Student: Which surface does this 76-residue minibinder cover on its target, a putative phosphoglycerate mutase from Betaproteobacteria?

Target: MKTTLCLVRHGETDWNVARRLQGHLDIPLNAIGLQQAAAAACGLISHGFHAIYSSDLLRARQTAQAAAQGLGLSIIEWPALRERHFGLFQGLTAAEAEARFPDAYANYISRQCDYIPPDGGESLAGFASRVHGALMQIVAAHPGQAVLVVTHGGVLHMANRMVTGVPIDEPRDYPIPNAALNWLSYRDGQWRIDHWADQRHLQGALDEI

Starting binder: MYDMSVFAGYSEKQQEIIRMIAEAAYKYPGLSEEELSEKLDKEFKEKGYDTESELFKRFAKIHIYVAKLYYEALAQ

Predicted complex (target, then binder):
């Protein structure tokens, strides 16, 4: 049985624009982010989704709620779909983090898989394990079904690495746009990327309107 | 004003629907999503839109929700 996942990075926040690490801080969508959420929802209303999962962080929930309005589904909120916890770097730009915590920041940008940012952070390895486990639980619960998953940029990155087999400590060289649609499938123990970073919904939601 | 830049590639009819929803949400900030939908239904029918179409209903529900939230965020 094939399970289809549509993974969506939440719409834009003011901290995306300012390049501040958000992590588990509960930053809402900005005005553009709300409209991106509407556009993504309109791109989804012709698909036969069985369920909506969302990170329980506000920016993800707001994005998921737009789709829920159009699909007539409720949202399954799930902390396992949260962004990576960045510890004491949360709320900081790269420049602020480097200036305030130069040694900790040097370890952070080294991309060592086991490095844990101070103050409750997650290592890359721990974060990747959490994401993998969450996605495996979703596909196990939804054999033969299509499921919407609204989450964060880091989660999408780990999902991409899970499918491609590229090491998690290798720097990212592909896009993860806000509110784009990322289609994965799972079948017989194997993941596939069916379409990555689909933004066609920004050119029109429905032809027959 | 409601920023239409995200929707600039939409058809003229789709953009009209979004503008009508945004204008109603701005003009009647105290109405619920359901009350706005009921008020807009009359206006959409007068302009000849098929308000009984399932895709139209879904499109409108999404934009009513987002427009209200958009103006609530701006009021802060």
């Amino acid at each position: 049985m094939k399970t289809t996942l549509c993974l969506v990075r939440h719409g834009e926040t003011d901290w995306n624009v300012a390049r501040r690490l958000q992590g588990h801080l509960d930053i809402p969508l900005n005005a553009i982010g709300l409209q991106q959420a509407a556009a993504a929802a309109c791109g989804l209303i012709s698909h036969g989704f069985h369920a909506i999962y969302s990170s329980d962080l506000l920016r993800a929930r707001q994005t998921a709620q737009a789709a829920a309005q159009g699909l007539g589904l409720s949202i399954i909120e799930w902390p396992a779909l949260r962004e990576r916890h960045f510890g004491l770097f949360q709320g900081l730009t790269a420049a602020e983090a480097e200036a305030r915590f130069p040694d900790a920041y040097a370890n952070y940008i080294s991309r060592q898989c086991d490095y844990i940012p101070p103050d409750g952070g997650e290592s890359l390895a721990g974060f990747a394990s959490r994401v993998h486990g969450a996605l495996m639980q979703i596909v196990a619960a939804h054999p033969g079904q299509a499921v919407l998953v609204v989450t964060h940029g880091g989660v999408l990155h780990m999902a991409n690495r899970m499918v491609t087999g590229v090491p998690i400590d290798e720097p990212r060289d592909y896009p993860i746009p806000n509110a784009a649609l990322n289609w994965l499938s799972y079948r017989d123990g194997q993941w596939r990327i069916d379409h990555w970073a689909d933004q066609r919904h920004l050119q029109g939601a429905l032809d027959e309107i | 004003m409601y920023d239409m830049s995200v929707f600039a590639g939409y058809s003229e009819k789709q953009q009209e629907i979004i503008r009508m929803i945004a204008e109603a949400a701005y003009k009647y900030p105290g109405l619920s999503e359901e009350e706005l939908s009921e008020k807009l239904d009359k206006e959409f029918k007068e302009k000849g839109y098929d308000t009984e179409s399932e895709l139209f209903k879904r499109f409108a529900k999404i934009h009513i929700y987002v427009a209200k939230l958009y103006y609530e965020a701006l009021a802060q």

Tutor: Its third helix lies across the target's helical face, from Ala31 to Ile45 and Gln65 to Gly70. Its N-terminal region reaches target Gln35 and the tail from His201 onward. All structures and substitution effects here are computed, not measured. Each mutant is compared with the parent sequence, the best design so far.

Student: Binder Gln14 hydrogen-bonds to target Leu206's backbone, while Arg58 bonds to Ile45's backbone and contacts Ile45 and Gly70. What do Gln14 to Phe and Arg58 to Tyr do?

Tutor: They greatly impair predicted binding. Both rings find contacts, but both backbone hydrogen bonds vanish, and packing probably cannot compensate.

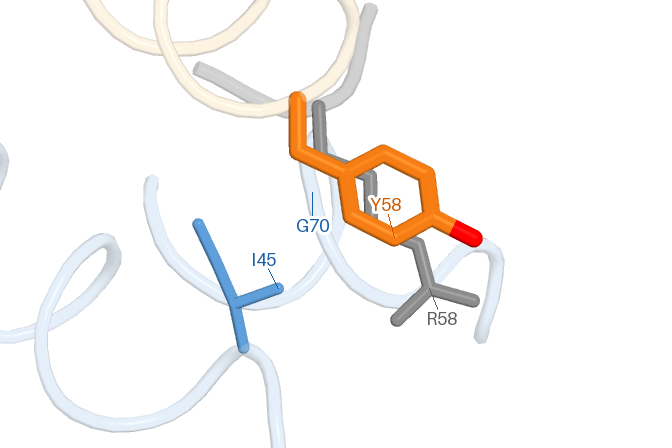
Arg58 to Tyr beside target Ile45 and Gly70, with the old side chain gray, the new orange and target residues blue. Only one of the repeated predictions is pictured each time, with dashes for its possible hydrogen bonds; the text counts only contacts that most of the models share.

Student: Binder Phe7 rests on target Gln35. Does Phe7 to Tyr gain affinity?

Tutor: No, predicted affinity falls. Tyrosine still meets Gln35, but binder Tyr10 loses target Leu202. The added hydroxyl may fit poorly here.

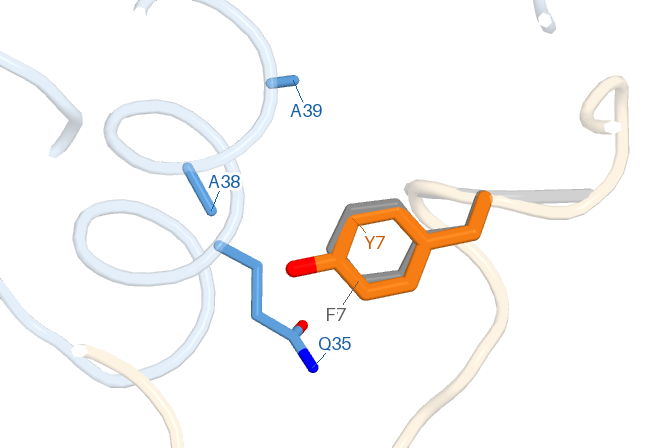
Phe7 to Tyr near target Gln35, Ala38 and Ala39.

Student: Binder Lys13 touches target Ile209, and His63 grazes Ala38 and Cys42. How would you characterise Lys13 to Gln with His63 to Ser?

Tutor: Neutral: modelled binding is about the same. Gln13 has no stable partner and Ser63 only brushes target Cys42, so both positions seem peripheral.

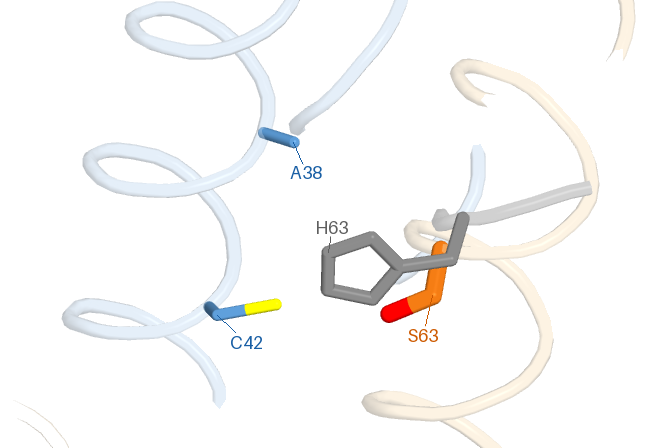
His63 to Ser near target Ala38 and Cys42.

Student: Binder Arg58 holds target Ile45, Phe59 meets Cys42, Leu206 and Ile209, and Tyr65 covers Gln65, Ala66 and Gln69. Are Arg58 to Asn, Phe59 to Met and Tyr65 to Gly worth keeping?

Tutor: No, predicted binding declines steeply, and no reliable arrangement emerges. Losing two rings and a long side chain probably removes too much contact surface.

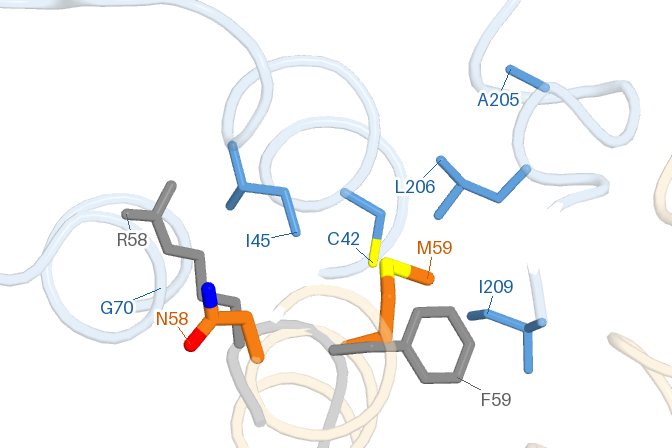
Phe59 to Met and Arg58 to Asn near target Cys42, Ile45, Gly70 and Leu206.

Student: Binder Gly9 skims target Leu202 through Gly204, and Glu33 skims Gln69. How does Gly9 to Lys with Glu33 to Gln rank?

Tutor: Above the parent sequence in predicted binding, so both carry forward. Lys9 lies against target Gln203, while Gln33 remains marginal. The added side chain may help, though neither substitution is isolated.

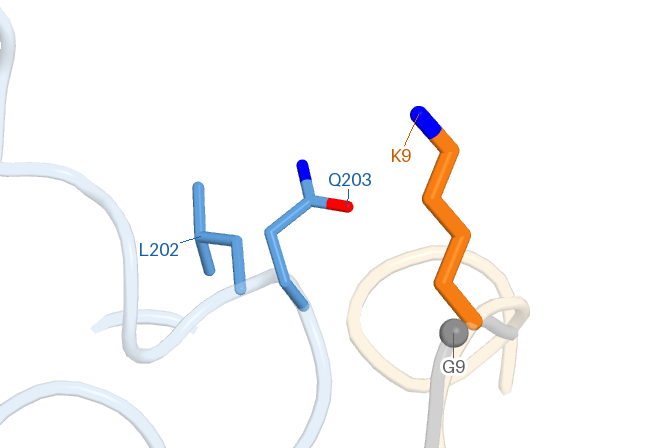
Gly9 to Lys beside target Leu202 and Gln203.

Student: Binder Ala73 has no consistent target contact. What does Ala73 to Leu do?

Tutor: It enhances predicted binding and joins the parent sequence. Leucine reaches target Asn30 and Ala31, plausibly extending the helix's nonpolar contact strip. Binder Gln33 also gains a hydrogen bond to target Gln69.

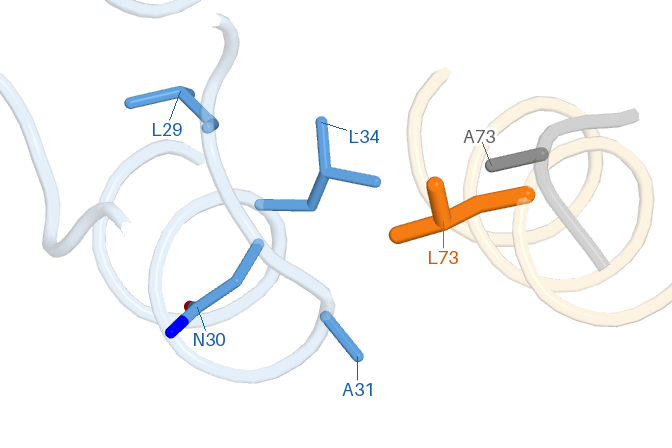
Ala73 to Leu near target Leu29, Asn30, Ala31 and Leu34.

Student: Binder Val6 touches target Gln35 and Gln36, Phe59 touches Cys42 and Ile209, and Ile62 sits among Ala38, Ala41, Cys42 and Gly70. Do Val6 to Glu, Phe59 to Trp and Ile62 to Lys gain affinity?

Tutor: No, computed affinity drops sharply and the binder shifts. Glu6 hardly engages, Trp59 keeps only target Ile209, and Lys62 only Cys42. A charge in that nonpolar patch is one likely cause.

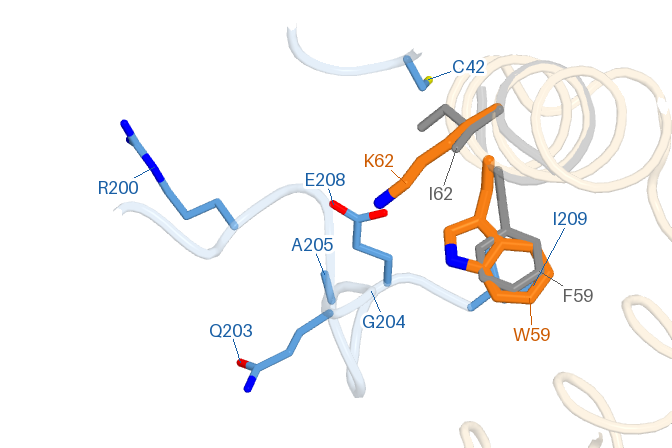
Ile62 to Lys and Phe59 to Trp near target Cys42 and Ile209, with the old binder superimposed on the new pose.

Student: Binder Lys13 now just grazes target Ile209. What is the effect of Lys13 to Arg?

Tutor: Neutral: predicted binding is essentially unaltered. Arginine keeps the charge and the glancing contact, so the parent sequence stands.

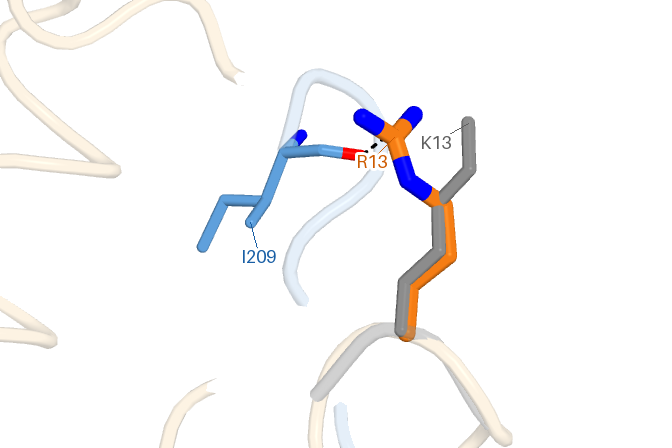
Lys13 to Arg beside target Ile209.

Student: Binder Phe7 contacts target Gln35, Lys61 contacts Gln69, and His63 brushes Ala38 and Cys42. Would you keep Phe7 to Ile, Lys61 to Met and His63 to Val?

Tutor: No, modelled binding declines. Ile7 touches target Ile32 and Gln35, but Met61 and Val63 contribute little contact. The binder moves, gaining backbone bonds with target Gln203 while losing those from Asp3 to target Gln35 and Tyr10 to target His201, apparently a poor trade.

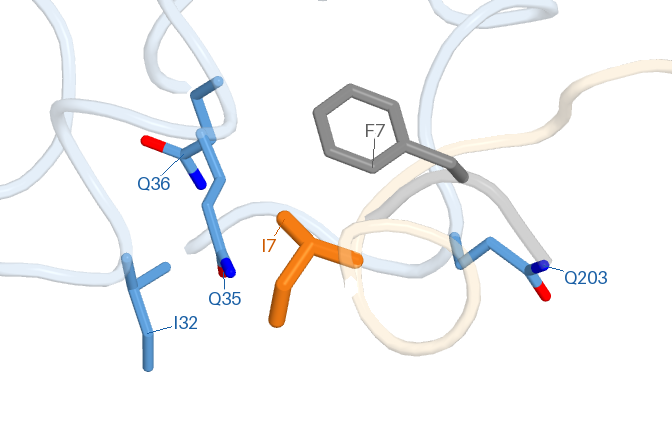
Phe7 to Ile near target Ile32, Gln35 and Gln203, with the old binder superimposed on the new pose.

Student: Binder Tyr2 meets target Gln35, Lys13 skims Ile209, and Tyr70 covers Ala31 and Gln35. Where does the mutant with Tyr2 to Asn, Lys13 to Phe and Tyr70 to Glu rank?

Tutor: Below the parent sequence in predicted binding. Glu70 touches target Leu34 and hydrogen-bonds to Gln35, but Asn2 and Phe13 find no lasting partner. Binder Asp3 and Val6 also release Gln35, suggesting one new bond cannot replace the enclosure around it.

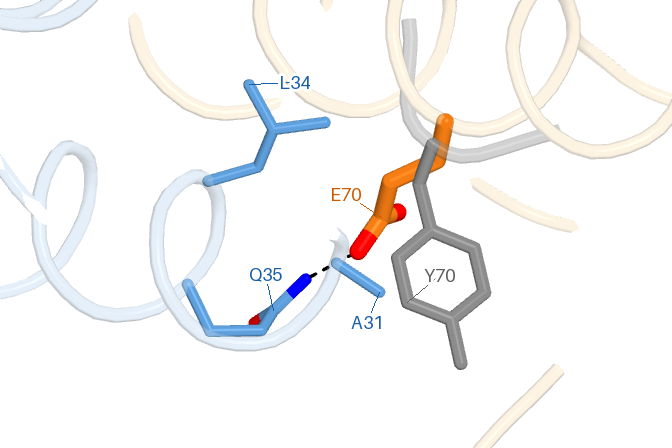
Tyr70 to Glu beside target Ala31, Leu34 and Gln35.

Student: Binder Lys9 touches target Gln203, Tyr65 covers Gln65, Ala66 and Gln69, and Val66 meets Leu34 and Ala38. What do Lys9 to Leu, Tyr65 to Asn and Val66 to Trp do?

Tutor: They severely impair predicted binding. Leu9 makes only faint contact, Asn65 trades ring packing for a hydrogen bond to target Gln69, and Trp66 spreads onto target Gln65 and Ala66. Its bulk may disturb the fit between helices.

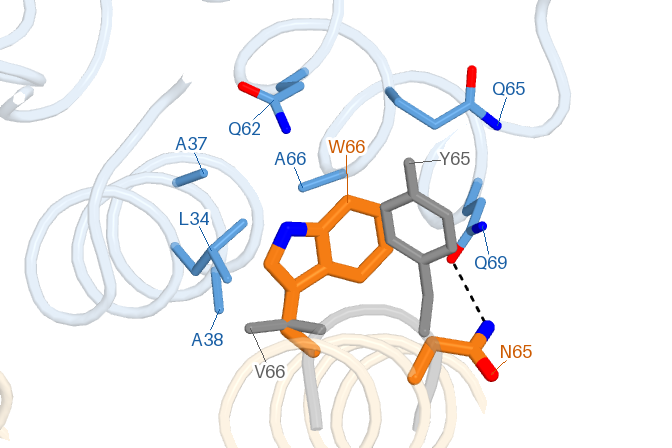
Val66 to Trp and Tyr65 to Asn near target Leu34, Ala38, Gln65, Ala66 and Gln69.

Student: Binder Ile62 occupies the patch around target Ala38 and Cys42, and Leu69 rests on Leu34. Do Ile62 to His and Leu69 to Met gain affinity?

Tutor: No, predicted affinity plunges, and the binder's placement becomes uncertain. I suspect histidine's polar ring suits that patch badly, though methionine could contribute.

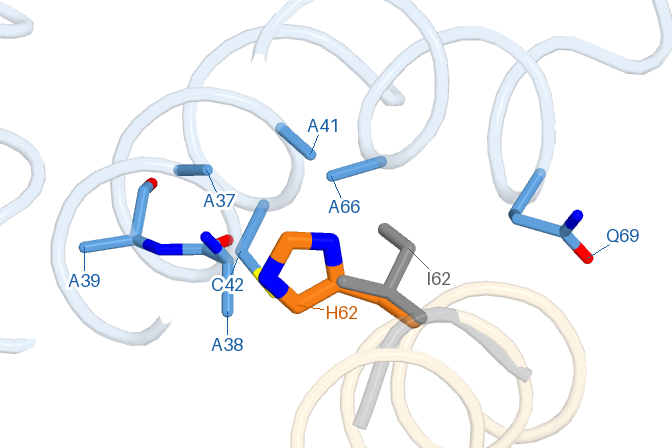
Ile62 to His near target Ala38, Ala41 and Cys42, with the mutant superimposed on the earlier design's pose.

Student: Binder Leu55 touches target Ile45, Arg58 bonds to its backbone, and Ile62 fills the adjacent patch. Characterise Leu55 to Ile, Arg58 to Lys and Ile62 to Leu.

Tutor: Unfavourable: computed binding suffers. All three keep their packing, and Leu62 adds target Ile45, but Lys58 lacks the backbone hydrogen bond. Arginine's longer reach may matter beyond its charge.

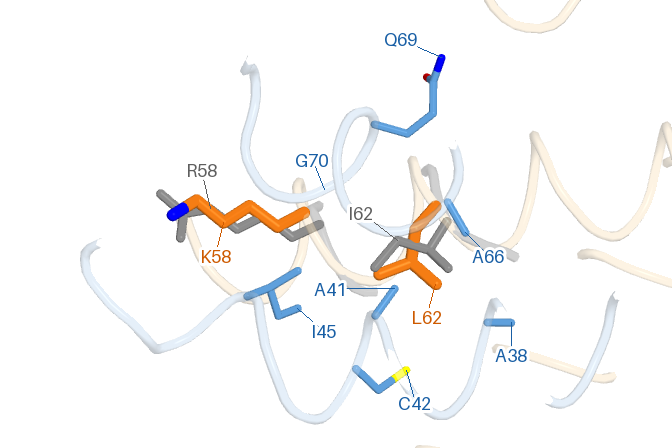
Ile62 to Leu and Arg58 to Lys near target Ala38, Cys42, Ile45 and Gly70.

Student: Binder Phe7 lies on target Gln35, and Leu73 on Asn30 and Ala31. Are Phe7 to Leu and Leu73 to Val worth adopting?

Tutor: No, predicted binding weakens. Leu7 loses steady contact, Val73 meets target Leu34 instead, and binder Tyr10 loses its bond to target His201. Both smaller side chains probably fall short of their former partners.

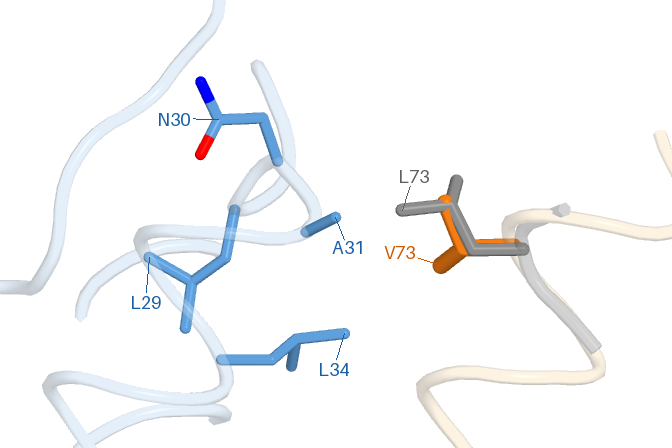
Leu73 to Val near target Asn30, Ala31 and Leu34.

Student: Binder Tyr10 bonds to target His201's backbone and touches Leu202 and Gly204, Ala60 has no regular partner, and Tyr65 covers target Gln65, Ala66 and Gln69. How do Tyr10 to Trp, Ala60 to Val and Tyr65 to Phe rank?

Tutor: Above the parent sequence in modelled binding, so all three are kept. Trp10 retains the hydrogen bond while packing against target Ala39 and Cys42. Phe65 preserves its contacts, and Val60 stays off the interface. Tryptophan bridging the target's helix and tail is a plausible explanation, although it is never changed alone.

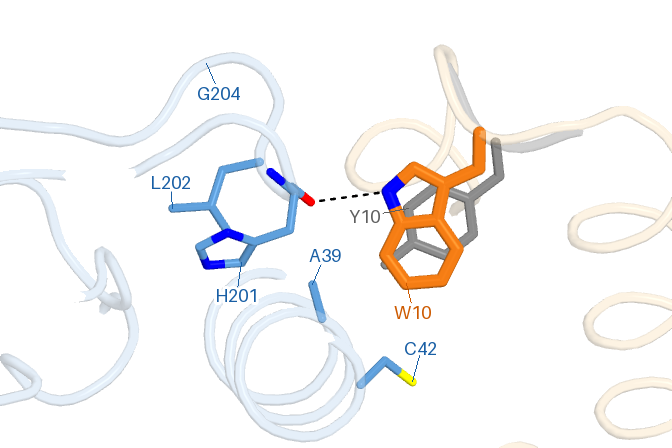
Tyr10 to Trp among target Ala39, Cys42, His201, Leu202 and Gly204.

Student: Binder Phe7 now contacts target Gln35 and Ala39, Arg58 bonds to Ile45, and Val66 meets Leu34 and Ala38. What do Phe7 to Tyr, Arg58 to Glu and Val66 to Ile do?

Tutor: They strongly impair predicted binding, even though Tyr7 hydrogen-bonds to target Gln35 and Ile66 adds target Ala66. Tyr7 loses target Ala39, and Glu58 cannot donate arginine's backbone bond, which may outweigh those gains.

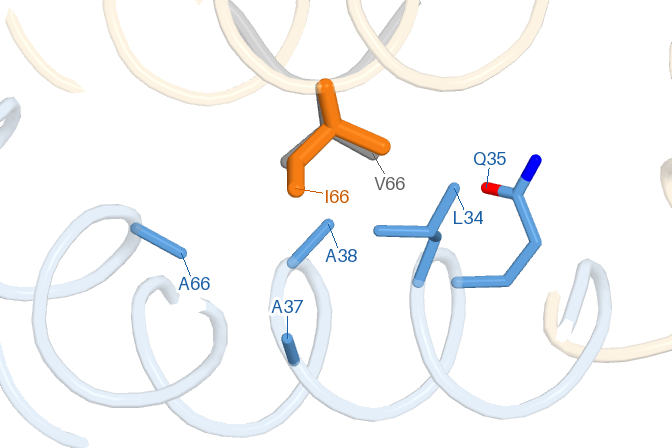
Val66 to Ile near target Leu34, Ala38 and Ala66.

Student: Which design is best overall?

Tutor: The one carrying Lys9, Trp10, Gln33, Val60, Phe65 and Leu73. Its interface is confidently modelled, and its predicted binding far exceeds the starting design's.

Final binder: MYDMSVFAKWSEKQQEIIRMIAEAAYKYPGLSQEELSEKLDKEFKEKGYDTESELFKRFVKIHIFVAKLYYELLAQ

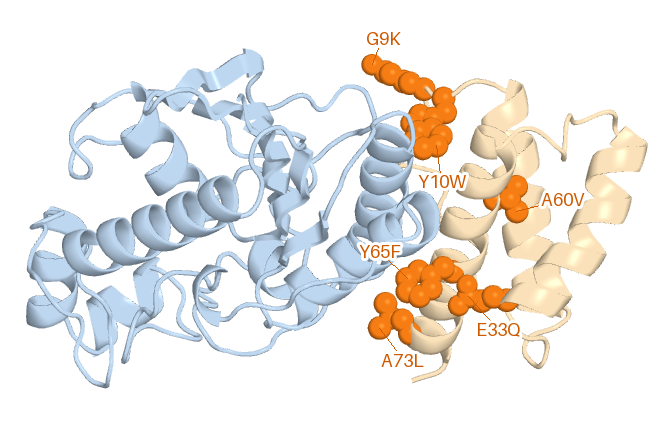
The final complex, with the target pale blue, the binder pale orange and side chains that differ from the start as orange spheres.

Student: What does this target want from a binder?

Tutor: The predictions favour a nonpolar strip along the binder's third helix: Ile62 over target Ala38, Ala41 and Cys42, compact Val66 and Leu69 against target Leu34, and Leu73 reaching target Asn30 and Ala31. They favour aromatic rings at binder positions 7, 59, 65 and 70, with Phe7 and Tyr70 helping enclose target Gln35. They also favour two hydrogen bonds to the target's backbone, from Arg58 to Ile45 and from Trp10 to His201, with Lys9 resting nearby on target Gln203. Binder positions 13 and 63 appear more forgiving.

The predictions argue against replacing binder Arg58 or Phe7, putting polar or charged groups at 62, adding bulk at 66, or removing the ring at 65. Most of these warnings come from combined substitutions, so individual blame remains an inference.